The target is a lysozyme inhibitor LprI family protein from Acinetobacter.

Target sequence: MKNILLILLGLLSSFSAYAQCQTGNVYTDIACYEKKLKEDKQELNKIYNGFYASLDEEGKTTLNESQKAWIVYREKECNGLMAYFAPESQGGGPYLMTLSCTVTKTAERIKELKGYLE

Starting nanobody, numbered sequentially along the chain: EVQLVESGGGLVQAGGSLGLSCSASGLVFDIYTMGWYRQAPGKQREFVARIDFLDKPEYADTVKGRFTISRDNAKNTVYLQMNSLKPEDTAVYYCSSSDLGDDDYWGQGTLVTVSS

Predicted complex (target, then binder):
């Protein structure tokens, strides 16, 4: 019971980014993910600034190196690898795939950084 | 809050030069790609230049060879040196920042007027 709830809550956190914006209308879903991404970028900056400010100079350097690598990884994954496998379809389908990838990776990064602050 | 503040705009004669700067606060500058866009009256905002956190610059074809972007991470500032200015360069110039490929934050803009 408690373990199933924890798994569902963890899955709901990951699926919450997907399920909340998965209405079946491509353009509605794009708009939903774009709003979510804007909010998550602001949250990421807030969390990052707080974490950065809490660290000594060595910690700041290490954090910056980690974040730069993550930025490159997300771009190559979502706009590289994922985009390569996106079907050549008309309309917004391929963009929806790369956008939802970007939202998911950004939400995951926020969670990772928050884990260091607890 | 993130703030980007441009300065250095003004009136300059064709063939002249002008330097723009953009000061950033409320973000860890070092991890951001910084950029310049411009918007002429009645036209859409267009890309001018960007510089990533590896100091790799990129330019629009219309300004390549005339404009130079640079950054100073110690001062949280990005610069745009504009040489050989043409009347077509007349626009409001906007500073931008991005960590995710799309520009997340924008300045208020600084007006550059190039007279013939």
């Amino acid at each position: 019971m408690k373990n199933i709830l924890l798994i569902l809550l963890g899955l709901l956190s990951s699926f919450s980014a997907y399920a909340q914006c998965q209405t079946g209308n491509v353009y509605t879903d794009i708009a939903c993910y774009e709003k979510k991404l804007k909010e998550d970028k602001q949250e990421l900056n807030k969390i990052y600034n707080g974490f950065y400010a809490s660290l000594d100079e060595e910690g700041k350097t290490t954090l910056n190196e980690s974040q730069k690598a993550w930025i490159v990884y997300r771009e190559k994954e979502c706009n590289g690898l994922m985009a390569y496998f996106a079907p050549e379809s008309q309309g917004g389908g391929p963009y929806l795939m790369t956008l939802s990838c970007t939202v998911t990776k950004t939400a995951e990064r926020i969670k990772e950084l928050k884990g260091y602050l607890e | 809050e993130v703030q980007l503040v441009e300065s250095g705009g003004g009136l300059v004669q064709a063939g002249g030069s002008l330097g723009l700067s953009c000061s950033a606060s409320g973000l860890v500058f070092d991890i951001y790609t910084m950029g310049w866009y411009r918007q002429a009256p009645g036209k859409q905002r267009e890309f001018v230049a960007r510089i990533d956190f590896l100091d790799k610059p990129e330019y629009a074809d219309t300004v390549k060879g005339r404009f130079t972007i640079s950054r100073d991470n110690a001062k949280n500032t990005v610069y745009l040196q504009m040489n050989s200015l043409k009347p077509e360069d007349t626009a409001v110039y906007y500073c931008s920042s991005s960590d995710l490929g799309d520009d997340d934050y924008w300045g208020q803009g600084t007006l550059v007027t190039v007279s013939s």

All structures here are computed, and every verdict on binding is a prediction drawn from a modeled interface, not a measurement.

The first candidate combines Phe53→Asn, Asp102→Asn and Tyr105→Thr, and comes out far behind the starting design in the prediction. No reliable complex emerges, so the start remains the baseline. Phe53, in CDR2, lies against target Lys68, Ile71 and Val72, a largely nonpolar patch that a small amide probably covers poorly. The other two positions, in CDR3, only graze the target.

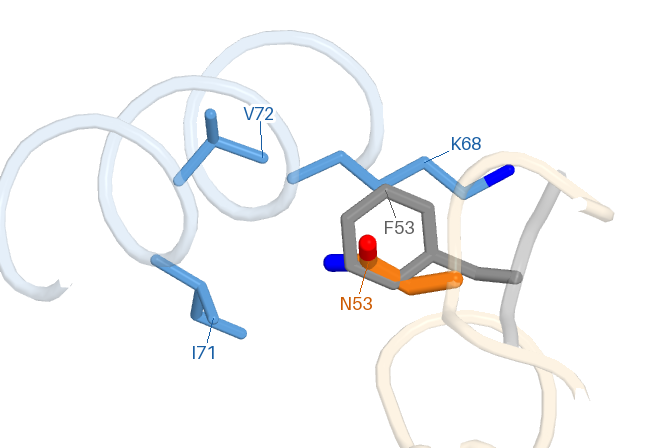
Phe53→Asn beside target Lys68, Ile71 and Val72, with the old side chain gray, the new one orange and target residues blue. Throughout, dashed lines are the polar contacts of just the one model drawn; the text goes by what most predictions agree on, which may be fewer bonds.

Asp30→Glu, Gly101→Lys and Asp102→Phe together come out ahead, and all are carried into a new baseline. In CDR1, Asp30 only brushes target Asn64 and Lys68, whereas the longer Glu30 hydrogen-bonds to the former and forms a salt bridge with the latter. Phe102 rests on target Leu37 and hydrogen-bonds through the backbone to target Lys41, while Lys101 just reaches target Glu75 and Asn79. Positions 30 and 102 are the likelier sources of the gain, though neither is tested alone.

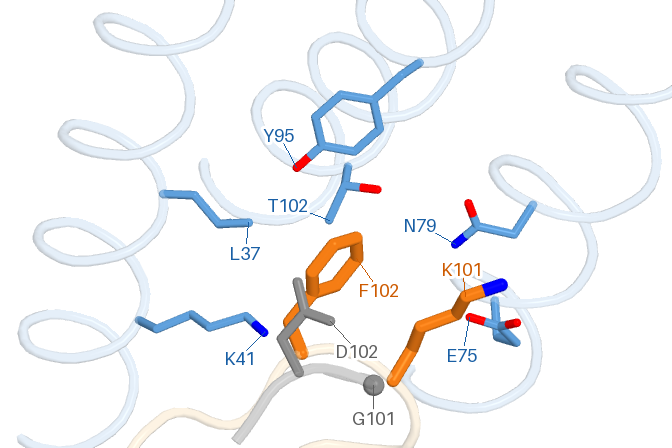
Asp102→Phe and Gly101→Lys with target Leu37, Lys41, Glu75, Asn79, Tyr95 and Thr102.

With Val28→Asn, Glu30→Gln and Lys101→Tyr, the prediction falls far behind the baseline. The model cannot place this nanobody with confidence. Val28 in CDR1 sits against target Tyr48 and Tyr52, rings that should suit a hydrocarbon better than an amide, and Gln30 lacks the charge to pair with target Lys68.

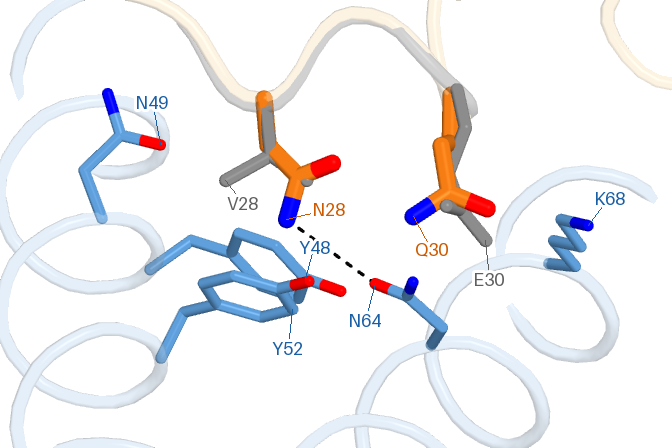
Val28→Asn and Glu30→Gln with target Tyr48, Asn49, Tyr52, Asn64 and Lys68.

Gly26→His, Asp104→Asn and Tyr105→Asp also finish far behind, with no dependable binding geometry. Gly26 in CDR1 makes backbone hydrogen bonds to target Asn45 and Asn49, a close approach that a side chain may obstruct. In CDR3, neutralizing Asp104 removes its salt bridge to target Lys41.

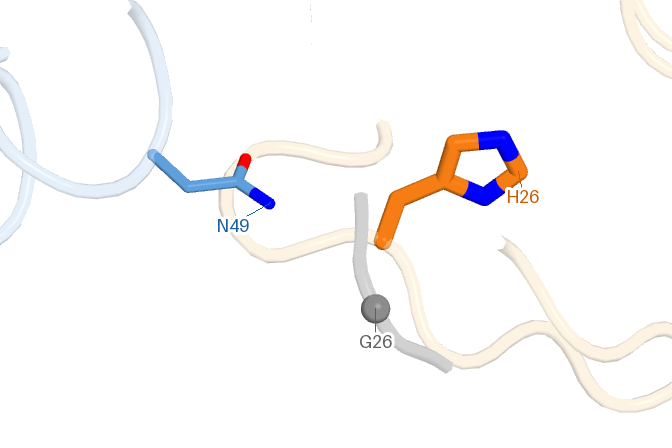
Gly26→His overlaid on the baseline pose near target Asn49.

The next candidate, Leu27→Phe with Ile31→Arg and Phe53→Tyr, trails by a wide margin. Its placement is uncertain. Ile31 in CDR1 nestles among target Tyr48, Asn64, Gln67 and Lys68, where arginine would bring both bulk and a positive charge next to a lysine. Tyr53 adds a hydroxyl at a mostly nonpolar contact.

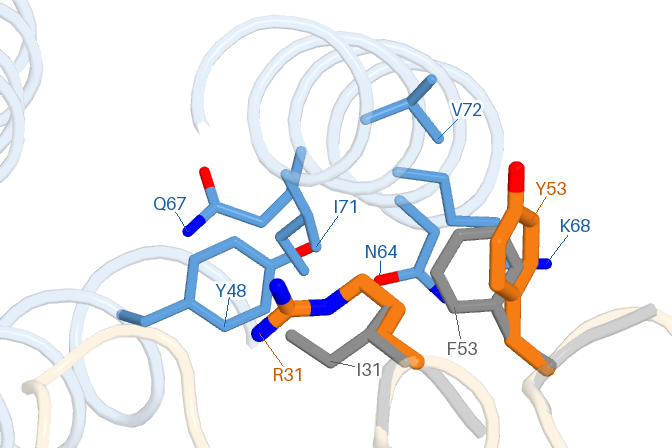
Ile31→Arg and Phe53→Tyr overlaid on the baseline pose, with target Tyr48, Asn64, Gln67, Lys68, Ile71 and Val72.

Gly26→Tyr, Val28→Lys and Asp99→Leu put the design far behind in the prediction. No convincing complex forms. In the baseline, Asp99 in CDR3 forms salt bridges with target Lys41 and Arg74, which leucine cannot do. The other edits plausibly crowd the backbone contact at position 26 and press a charge against the target's tyrosines.

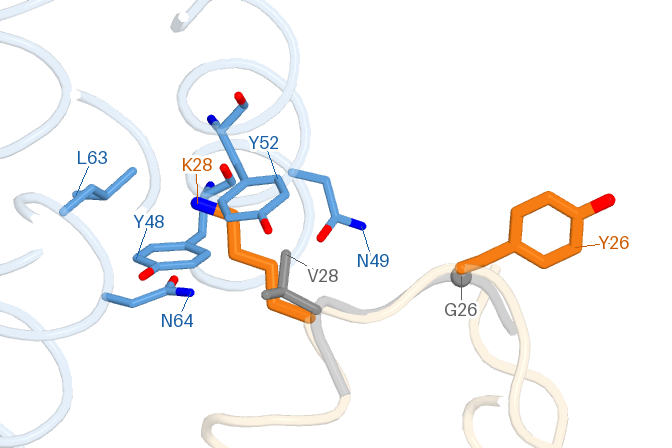
Val28→Lys and Gly26→Tyr overlaid on the baseline pose, with target Tyr48, Asn49, Tyr52, Leu63 and Asn64.

A candidate carrying Ile31→Glu, Phe102→Glu and Asp104→Trp likewise lands far behind, without a trustworthy pose. It puts acids where nonpolar side chains meet target Tyr48 and Leu37, and removes an acid that pairs with target Lys41. Any of these mismatches could be responsible.

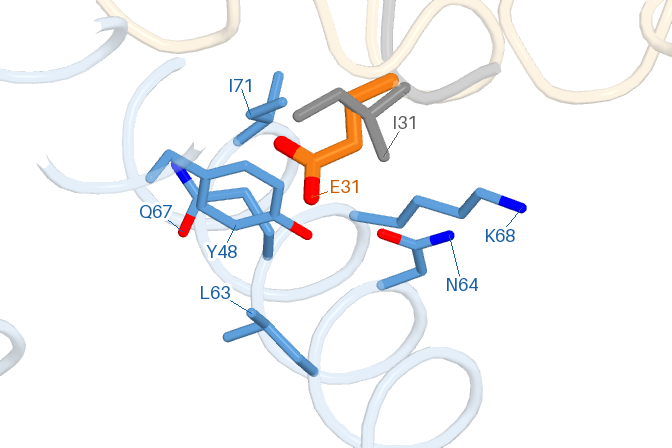
Ile31→Glu overlaid on the baseline pose, with target Tyr48, Leu63, Asn64, Gln67, Lys68 and Ile71.

Ile31→Pro, Phe53→Leu and Asp99→Leu come out far behind as well. Docking is again unresolved. The salt bridges of Asp99 are forfeited and proline may distort CDR1, so the result says little about leucine itself against target Ile71 and Val72.

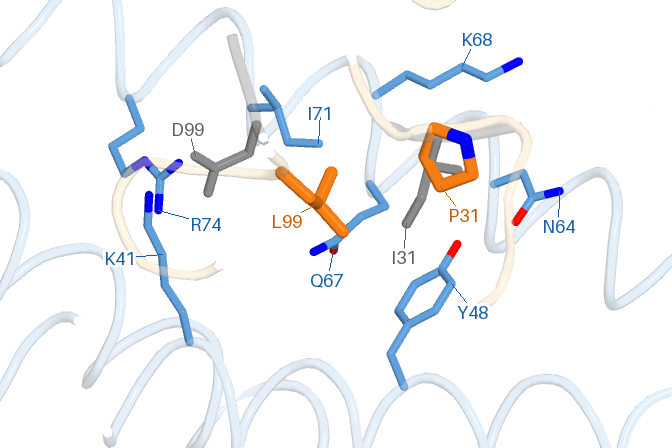
Asp99→Leu and Ile31→Pro overlaid on the baseline pose, with target Lys41, Tyr48, Asn64, Gln67, Lys68, Ile71 and Arg74.

For Asp99→Gly, Lys101→Arg and Tyr105→Phe, the prediction is again far behind. The model settles on no clear arrangement. The last two edits are conservative and affect residues that hardly meet the target, which makes the loss of the acid facing target Lys41 and Arg74 the most plausible cause.

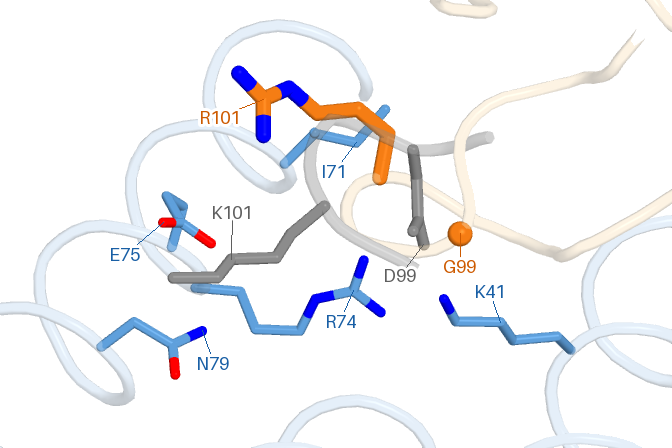
Asp99→Gly and Lys101→Arg overlaid on the baseline pose, with target Lys41, Ile71, Arg74, Glu75 and Asn79.

Gly26→Glu, Leu27→Ser and Asp104→Arg leave the candidate a long way behind, with no credible fit. Arg104 turns an attraction to target Lys41 into a likely repulsion, and Glu26 adds a side chain where the backbone approaches target Asn45 and Asn49.

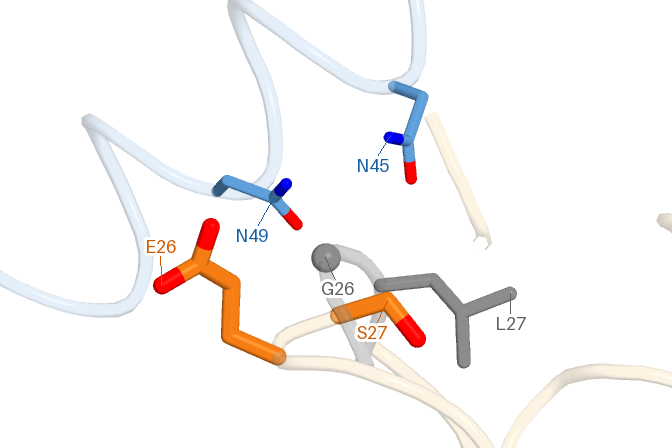
Gly26→Glu and Leu27→Ser overlaid on the baseline pose, with target Asn45 and Asn49.

Combining Leu27→Asp, Ile31→Leu and Leu100→Phe gives a prediction far behind the baseline. No firm pose is available to explain it. Leu100 in CDR3 lies on target Ile71 and Glu75, where a ring may not fit, and leucine at position 31 branches differently from isoleucine. Leu27 only skims the target but might support the shape of CDR1.

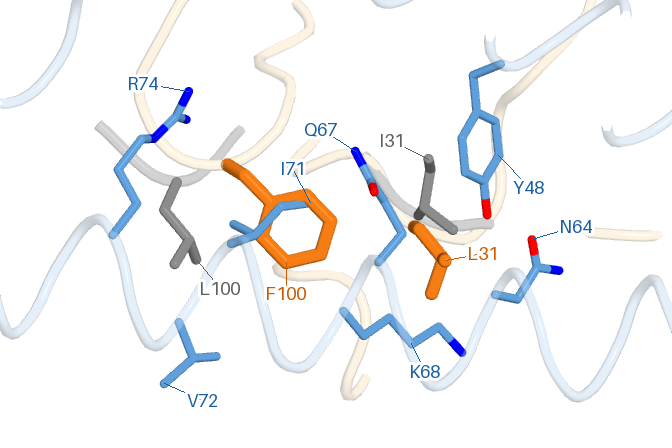
Ile31→Leu and Leu100→Phe overlaid on the baseline pose, with target Tyr48, Asn64, Gln67, Lys68, Ile71, Val72 and Arg74.

Tyr32→Gly, Asp99→Thr and Lys101→Phe drop the design far behind. The complex is not reliably modeled. Glycine cannot supply the side chain with which Tyr32, in CDR1, reaches its hydrogen-bond partner, target Asn45. Threonine is polar but has no charge to offer target Lys41 and Arg74.

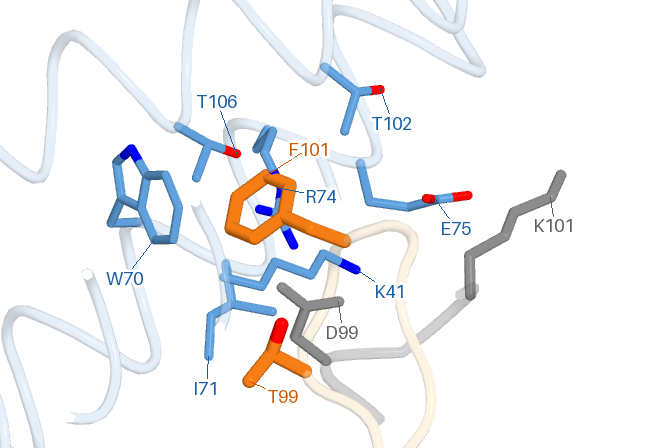
Lys101→Phe and Asp99→Thr overlaid on the baseline pose, with target Lys41, Trp70, Ile71, Arg74, Glu75, Thr102 and Thr106.

The candidate with Leu27→Pro, Ile31→Trp and Phe53→Tyr ends up far behind, its position on the target in doubt. Tryptophan is probably too large for the space between target Tyr48 and Lys68, particularly with position 53 also enlarged. Proline may further strain CDR1.

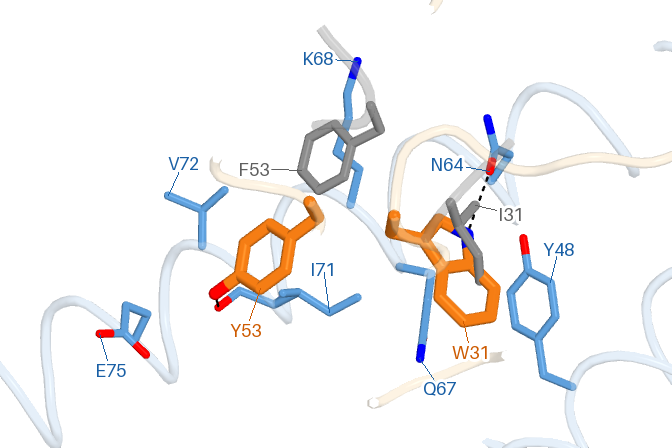
Ile31→Trp and Phe53→Tyr with target Tyr48, Asn64, Gln67, Lys68, Ile71, Val72 and Glu75.

Leu27→Gln, Phe53→Trp and Lys101→Asn come out far behind in the prediction. Again no secure pose results. Of the replaced residues only Phe53 makes substantial contact, so crowding against target Lys68, Ile71 and Val72 is a reasonable guess, although an indirect effect of losing Leu27 remains possible.

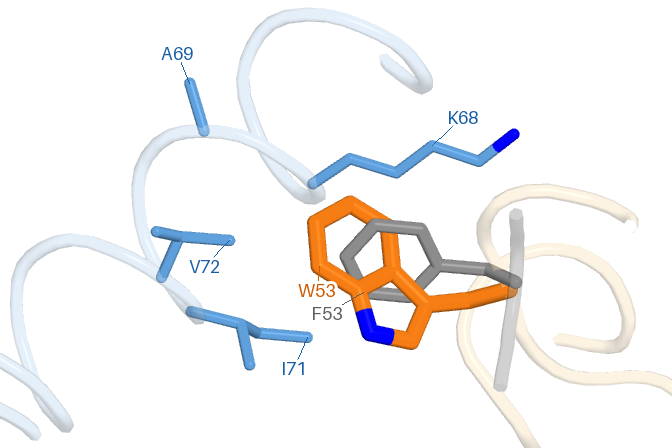
Phe53→Trp with target Lys68, Ala69, Ile71 and Val72.

Ile31→Val, Phe53→Val and Ser98→Gly move the prediction ahead, and this candidate becomes the baseline. Val31 keeps target Tyr48, Asn64 and Gln67 but releases Lys68. Val53 keeps target Lys68 and Ile71, while the neighboring binder residue Leu54 takes over Val72. Position 98 in CDR3 makes no lasting contact before or after. The binder's Glu30 and Asp99 lose some packing but retain their salt bridges. Smaller side chains and a more flexible CDR3 may let the loops seat better, but the contacts alone do not explain the gain or single out one edit.

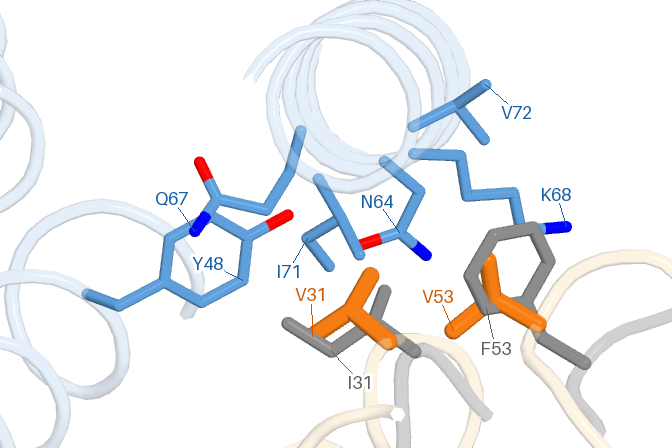
Ile31→Val and Phe53→Val with target Tyr48, Asn64, Gln67, Lys68, Ile71 and Val72.

Tyr32→Gln, Lys101→Leu and Phe102→Leu come out behind this baseline and are not kept. Leu101 trades target Asn79 for Tyr95, Leu99 and Thr102. Leu102 keeps target Leu37 and gains Lys38 and a backbone hydrogen bond to Lys41, but lacks the contact Phe102 now makes with target Tyr95. Gln32 only grazes target Asn45, which loses its hydrogen bonds to both Tyr32 and Gly26 of the binder. The binder's Leu100 also leaves target Glu75. These losses appear to outweigh the new packing.

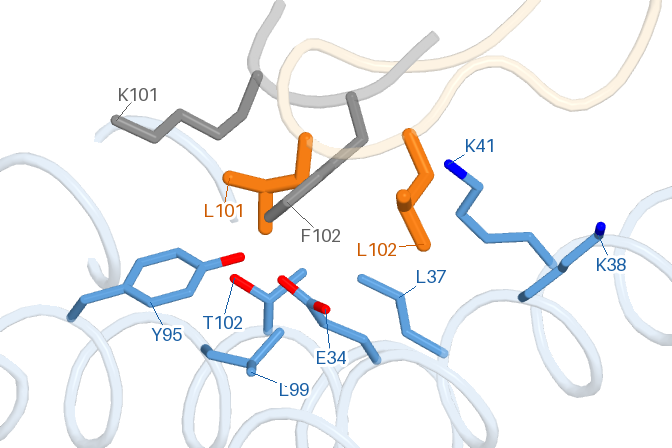
Phe102→Leu and Lys101→Leu with target Glu34, Leu37, Lys38, Lys41, Tyr95, Leu99 and Thr102.

The best design overall carries Asp30→Glu, Ile31→Val, Phe53→Val, Ser98→Gly, Gly101→Lys and Asp102→Phe. It comes out ahead of the start in the prediction, with a confidently modeled interface.

Final sequence: EVQLVESGGGLVQAGGSLGLSCSASGLVFEVYTMGWYRQAPGKQREFVARIDVLDKPEYADTVKGRFTISRDNAKNTVYLQMNSLKPEDTAVYYCSSGDLKFDDYWGQGTLVTVSS

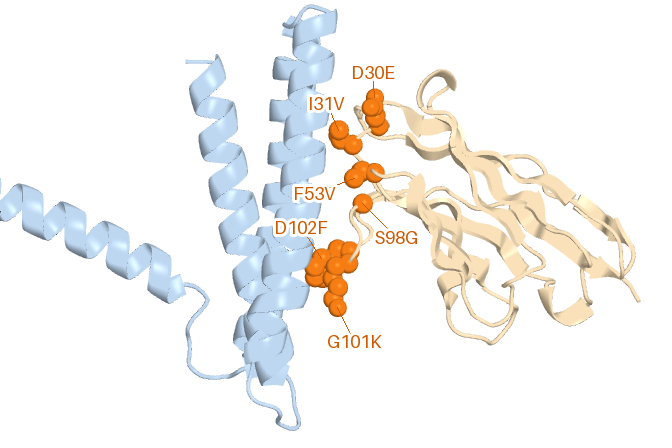
The whole final complex, with the target pale blue, the binder pale orange and side chains that differ from the start as orange spheres.

Because edits always come in groups, the preferences at single positions are inferences. On this helical surface, the predictions favor acids facing the target's basic residues: Asp99 toward Lys41 and Arg74, Asp104 toward Lys41, and Glu30 toward Lys68. They favor compact valines at binder positions 28, 31 and 53, against target Tyr48, Tyr52 and Ile71, with Leu54 covering target Val72. In CDR3, Phe102 spans target Leu37 and Tyr95, while Leu100 and Lys101 meet target Glu75 and Asn79. Target Asn45 and Asn49 are best served by the backbone of Gly26, with Tyr32 also bonding to Asn45. The predictions argue against removing the acids, adding a side chain at position 26, shortening Tyr32, placing polar groups at position 28, or enlarging positions 31 and 53. Replacing Leu27 also calls for caution, since every candidate that does so falls far behind despite its slight contact with the target.